The target is ribosome-binding factor A from a Deltaproteobacteria bacterium, a protein that assists maturation of the small ribosomal subunit. The site spans an exposed β-strand and neighboring helices and loops, and the binder is a nanobody. All structures and outcomes here are computed, and none has been tested by experiment.

Target sequence: MHPYRRADRVAPLIQGEIARMLERGELHDPRLKKITITRVAMTDDLKLAKVYFSLIGVAAEVEEAKKGLASAKGLIKKSIGRNVYLRYVPEVEFHHDKGLEYSQRVDDLIKKIHEQDEHNPENK

Starting nanobody: QVQLVESGGGLVQPGGRLRLSCAASGFTPSILMMQWYRQSPGTERELVAAIIISSGTADYGDSVKGRFTISRDNAKTTVYLEMNSLKPEDTATYYCSAARRYMAYWGRGTQVTVSS

Modelled complex:
Amino acid sequence: MHPYRRADRVAPLIQGEIARMLERGELHDPRLKKITITRVAMTDDLKLAKVYFSLIGVAAEVEEAKKGLASAKGLIKKSIGRNVYLRYVPEVEFHHDKGLEYSQRVDDLIKKIHEQDEHNPENK
Amino acid sequence: QVQLVESGGGLVQPGGRLRLSCAASGFTPSILMMQWYRQSPGTERELVAAIIISSGTADYGDSVKGRFTISRDNAKTTVYLEMNSLKPEDTATYYCSAARRYMAYWGRGTQVTVSS
Repeated sequence: MHPYRRADRVAPLIQGEIARMLERGELHDPRLKKITITRVAMTDDLKLAKVYFSLIGVAAEVEEAKKGLASAKGLIKKSIGRNVYLRYVPEVEFHHDKGLEYSQRVDDLIKKIHEQDEHNPENK
Repeated sequence: QVQLVESGGGLVQPGGRLRLSCAASGFTPSILMMQWYRQSPGTERELVAAIIISSGTADYGDSVKGRFTISRDNAKTTVYLEMNSLKPEDTATYYCSAARRYMAYWGRGTQVTVSS
């Protein structure tokens, strides 16, 4: 029987909050412009959130993205505390998700999508 | 929110075929691409196939090119992976993924086992 875990319910909420901050431009660091939050894994005690990210289509900038996330950690934790109901704000670690970056073909497809977004400022 | 439900996995003999499905619920125009990945124990996830939802443009990993086909239904809510000429090395957990600009979603996976 698959155990029902509170960590498994909270992790998507943390993932969604960070993605929302990126979407709304609340993280002003240009090194974060092309980040995708691929998943969040939480410890069962809810004290640590491992946030996995990828730069789909721009693998060469991973180290700069890590620096941008580290610089933004305080703001991210503050937003988690404000918008995700938890007794304690978890510690946050950022981990590069290598799985999404093994395929050049996926990178090429994502670049085409980003080019379409830049040429069509009105979101369809 | 987007939810992904995979189905169609199972046990099949070498040379056999399977069709995997991934149904997206909560889908909106914001889903840009859907993908199939696979993973064997002790390895990293490997891209199998990807499709751009709006255009239907598809691409494949080298190890499956010519044998597997990714497609989408007319409503653009389900993607399929047609798997032909299956080999033991295709044995893996197959995961569906949907990508938005800032967030990716993953299904729980479906097991494919190719064994005589």

Numbering is sequential along each chain, with no antibody scheme. Initially, the binder's CDR3 loop runs along target T36 to T38, while its other loops touch the target helix carrying R105 to I113. Every replacement is in the binder, and each variant is compared with the parent sequence, the best design up to that point.

## Variant 1

Q35E+Y102K+A104D is predicted to destabilize the complex severely. No reliable pose emerges. Binder Y102 had packed against target A19, L22 and E23, and binder A104 against target T38, while binder Q35 made little contact. Charges may suit these packing positions poorly, but the three effects cannot be separated.

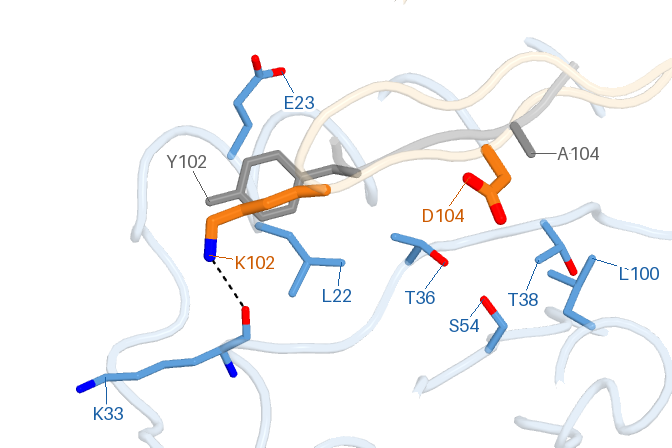
Y102K and A104D near target L22, E23, T36 and T38, with old side chains gray, new ones orange and target residues blue. Dashes in these pictures mark polar contacts in a single prediction; the text goes by what most predictions agree on, which may be fewer bonds.

## Variant 2

With R101H+M103T+A104Q, predicted binding is weaker, and the binder's placement is uncertain. Histidine is shorter than arginine and mostly neutral, so it is unlikely to keep the salt bridge to target D117. Threonine and glutamine add polarity where the parent packs on target Q15, G16, A19 and T38.

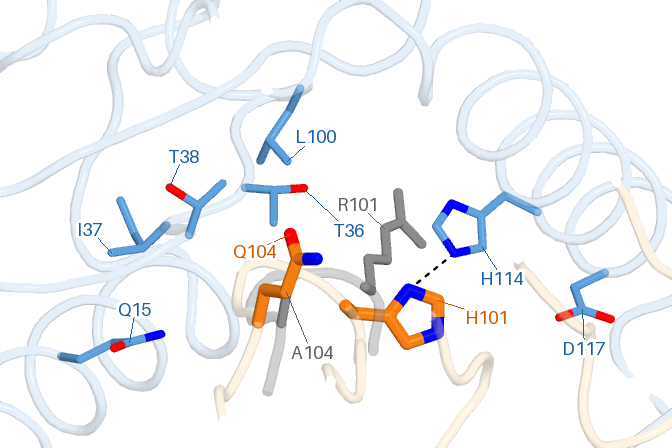
R101H and A104Q with target Q15, T38 and D117.

## Variant 3

R100Y leaves predicted binding essentially unchanged. The arginine only grazed target E23, and the tyrosine finds no lasting partner. The pose shifts: binder R101 loses its bonds to target T36 and D117, while binder M33, I52 and D59 gain contacts, perhaps in compensation. The parent is kept.

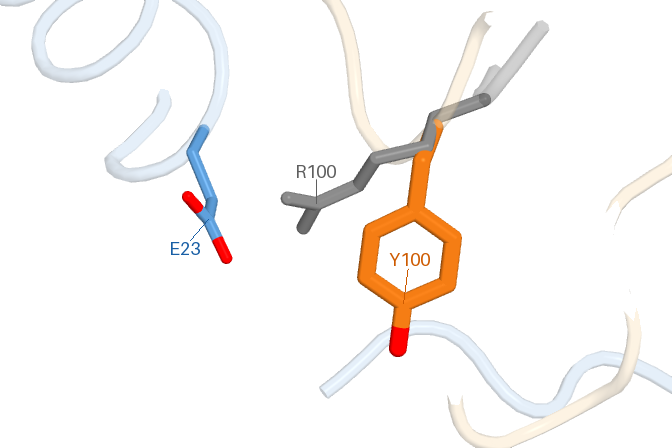
R100Y beside target E23.

## Variant 4

Y102I is predicted to impair binding, and no dependable pose remains. The tyrosine lay against target A19, L22 and E23, with its backbone hydrogen-bonded to target I37. This single replacement suggests that hydrophobicity is not enough here: short, branched isoleucine probably cannot cover the same surface.

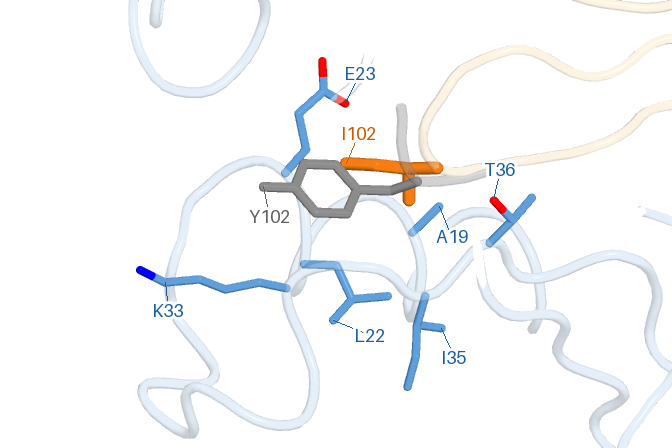
Y102I with target A19, L22 and E23.

## Variant 5

T57I+D59T+Y102K underperforms the parent in silico. Binder T57 had no stable contact, whereas binder D59 lay against target R105, and threonine removes its complementary charge. The tyrosine is also lost again. Without a trustworthy pose, the cause stays unresolved.

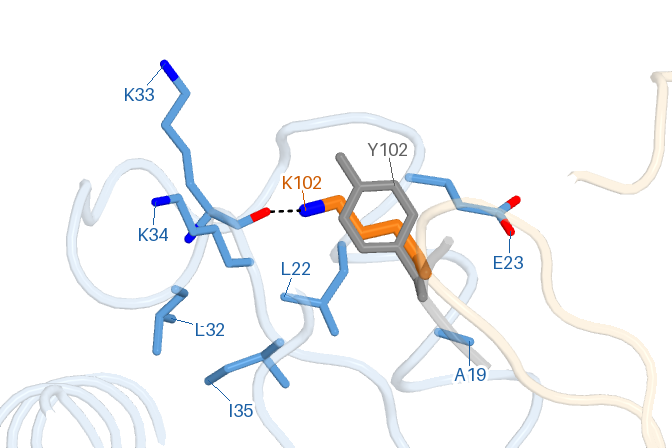
Y102K with target A19, L22, E23 and K33.

## Variant 6

L32P gives a predicted loss. The leucine packed on target I113, and the variant has no well-defined pose. Proline both shortens the hydrophobic side chain and constrains the CDR1 backbone, and either could be responsible.

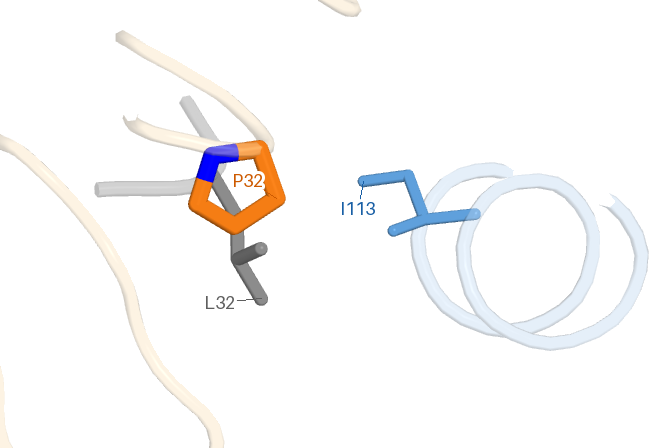
L32P beside target I113.

## Variant 7

Predicted binding is weaker for L32M+D59Y+Y102L. The replacements alter the contacts with target I113, R105 and the patch around L22 all at once, and the binder cannot be placed reliably. The result is consistent with position 102 needing more than an aliphatic group, without isolating that effect.

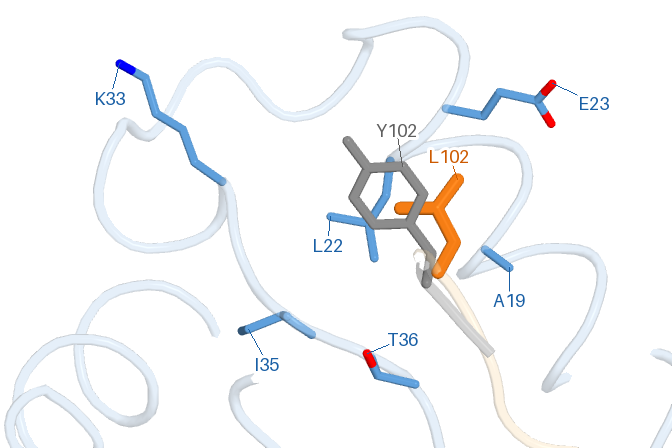
Y102L with target A19, L22 and E23.

## Variant 8

A104L is predicted to stabilize the complex. Leucine keeps the backbone hydrogen bonds to target Q15 and I37 and extends the packing from target T38 to T36, probably burying more of the strand's face. As the pose shifts, binder Q35, T57 and D59 gain packing on target Y102, L109 and V106, respectively, while binder R101 loses its backbone bond to target T36. This variant becomes the parent sequence.

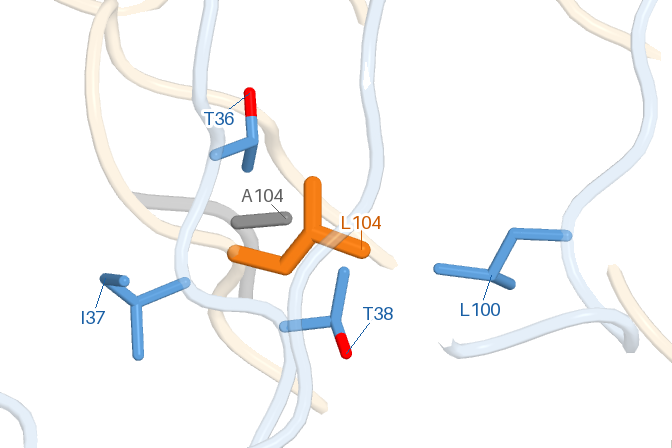
A104L with target T36, I37, T38 and L100.

## Variant 9

M33K+D59R+Y102R is predicted to impair binding. Binder K33 trades packing on target Y102 and I110 for a salt bridge with target D107, and binder R59 moves from target S103 and V106 to I110. Binder R102 keeps the tyrosine's partners and adds hydrogen bonds to the target backbone. However, the shifted pose separates binder L32 from target I113 and binder I52 from target L109. The new polar bonds may not repay that lost hydrophobic packing.

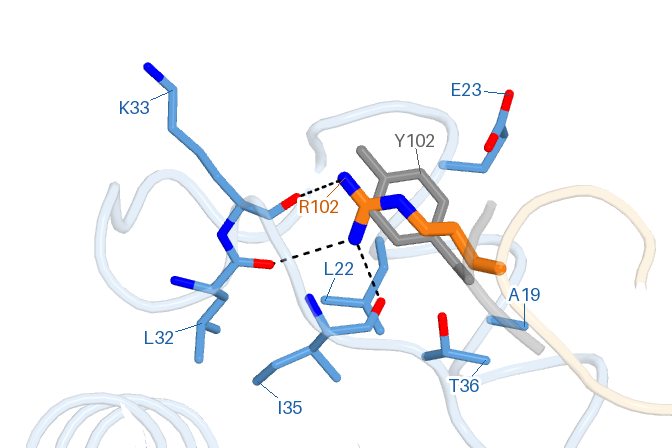
Y102R with target L22, E23, L32, K33 and I35.

## Variant 10

R101G+Y102F+L104Y produces a large predicted loss, with no credible pose. Glycine cannot form the salt bridge to target D117, phenylalanine lacks the tyrosine hydroxyl, and the new tyrosine may be too bulky for the leucine's place on target T36 and T38. Their individual costs are unknown.

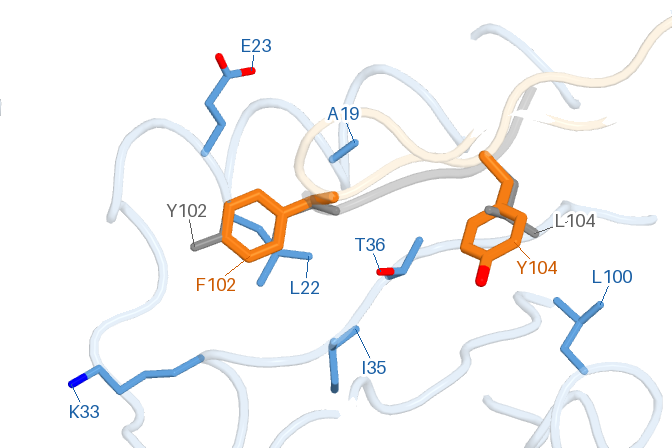
Y102F and L104Y with target L22, E23, T36 and L100.

## Variant 11

With Q35T+R101W+Y102S, predicted binding is much weaker. Binder Q35 had hydrogen-bonded to target Y102, which the shorter threonine may not reach. Tryptophan offers target D117 no charge, and serine leaves little to pack against target L22. No pose is reliable enough to distinguish these explanations.

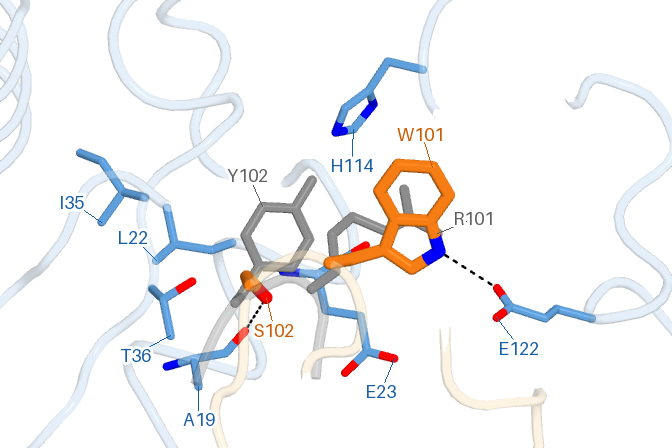
Y102S and R101W with target L22, E23 and H114.

## Variant 12

A99L+R100L+M103A outperforms the parent in silico. Binder L99 reaches target I110, where alanine had no lasting contact. Binder L100 gives up the salt bridge that arginine made with target E23 in this parent, and binder A103 only brushes the helix on which methionine packed. Binder Y105 gains packing on target Q15, although binder L104 loses target T36. Added hydrophobic burial is a plausible cause, but no replacement is tested alone. All three are carried forward.

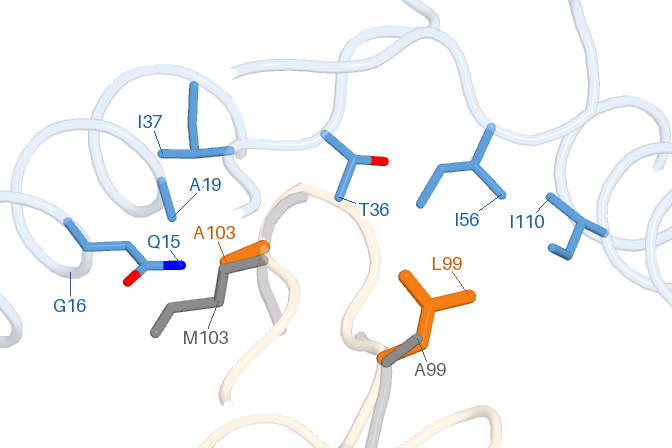
M103A and A99L with target Q15, A19, I56 and I110.

## Variant 13

Y102F+A103F+Y105F is predicted to destabilize the complex. Binder F102 keeps its backbone bond to target I37 but exchanges target A19 for K33, while binder F103 now packs on target A19 and I37. Binder F105 loses the contact with target Q15. Crowding between the adjacent rings or removal of the hydroxyls could account for the result.

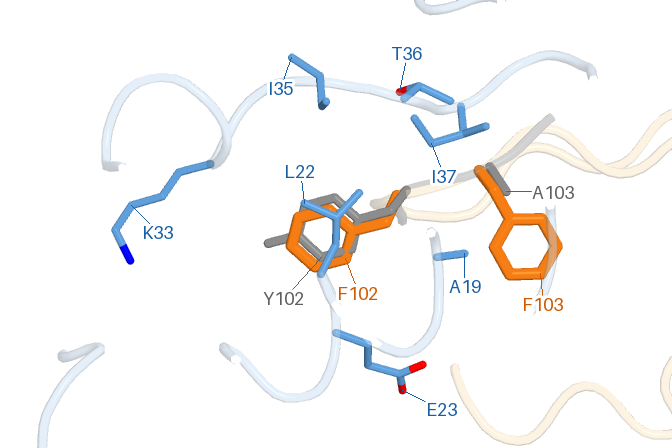
Y102F and A103F with target A19, L22, K33 and I37.

## Variant 14

D59Y+R101L+L104G underperforms by a wide margin in silico, and its pose is undetermined. The first two replacements remove the charges that paired with target R105 and D117. Glycine removes the side chain covering target T38 and may loosen the backbone that binds target I37.

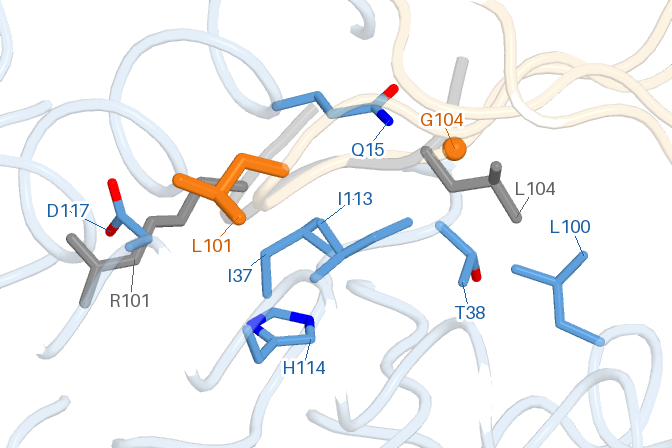
L104G and R101L with target I37, T38 and D117.

## Variant 15

P29G+Y102F+A103Y is predicted to impair binding sharply. Binder Y103 packs on target Q15, A19 and I37 and hydrogen-bonds to the backbone of target Q15 and G16. Meanwhile, binder F102 loses target A19, and binder Y105 loses target Q15. Binder P29 had scarcely any contact, but glycine could make CDR1 more flexible. The contacts alone do not explain so large a loss.

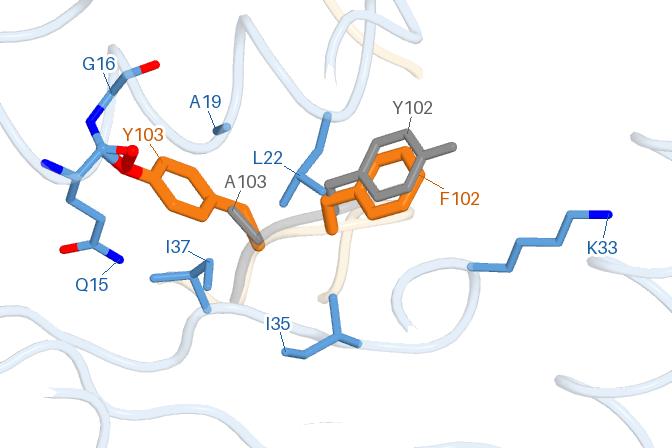
Y102F and A103Y with target Q15, G16, A19 and L22.

## Variant 16

M33V gives a predicted gain. Methionine packed on target L109 and I110, whereas valine packs on target V106. Binder I52 and T57 gain packing on target R105, and binder D59 on target S103. A compact nonpolar side chain may let CDR2 settle closer to this helix. The replacement is retained.

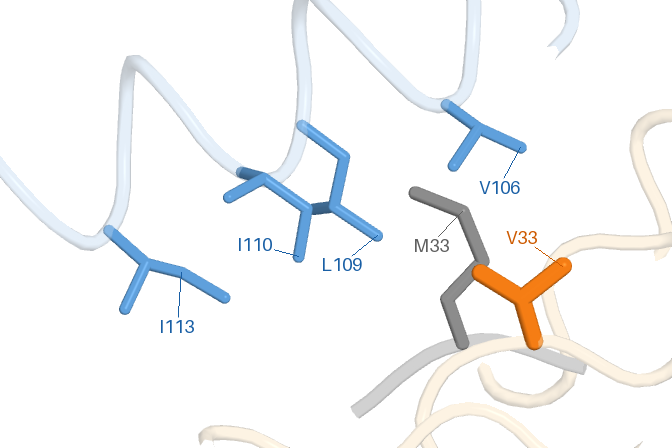
M33V with target V106, L109, I110 and I113.

## Final design and target preferences

The best design carries M33V+A99L+R100L+M103A+A104L. Its predicted binding is far stronger than that of the starting nanobody, and its interface is modelled with confidence.

Final nanobody: QVQLVESGGGLVQPGGRLRLSCAASGFTPSILVMQWYRQSPGTERELVAAIIISSGTADYGDSVKGRFTISRDNAKTTVYLEMNSLKPEDTATYYCSALLRYALYWGRGTQVTVSS

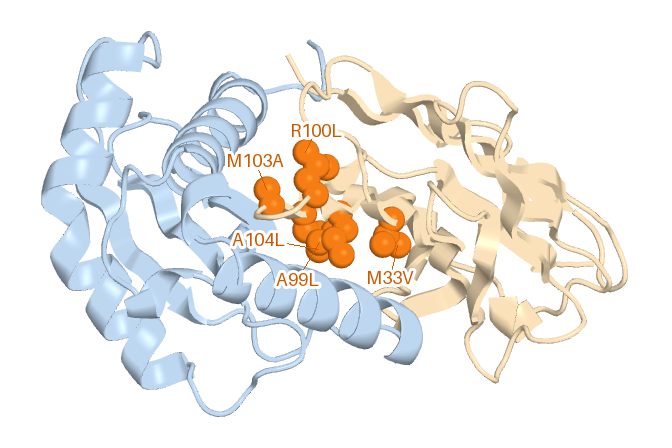
The whole final complex, with the target pale blue, the binder pale orange and side chains that differ from the start as orange spheres.

The predictions favor a CDR3 whose backbone pairs with target I37 at binder positions 102 and 104. Position 102 prefers tyrosine, packed on target A19, L22 and E23; every variant replacing it does worse, though only isoleucine is tested alone. At position 104, leucine is favored over alanine, and finally contacts target T38, L100 and Y102.

Along the target helix from R105 to I113, the predictions favor aliphatic side chains. Binder L32 meets target I113, V33 meets target V106, I52 meets target L109, and L99 meets target I110 and I56. Binder D59 and R101 supply complementary charges for target R105 and D117 and appear worth keeping, although each is replaced only in combination. Position 100 is tolerant, and alanine suffices at 103.

Proline at 32 and isoleucine at 102 are best avoided. On evidence from combined replacements only, the predictions also disfavor aromatic rings at 103, polar residues, tyrosine or glycine at 104, and new charges at the packing positions 33 and 102.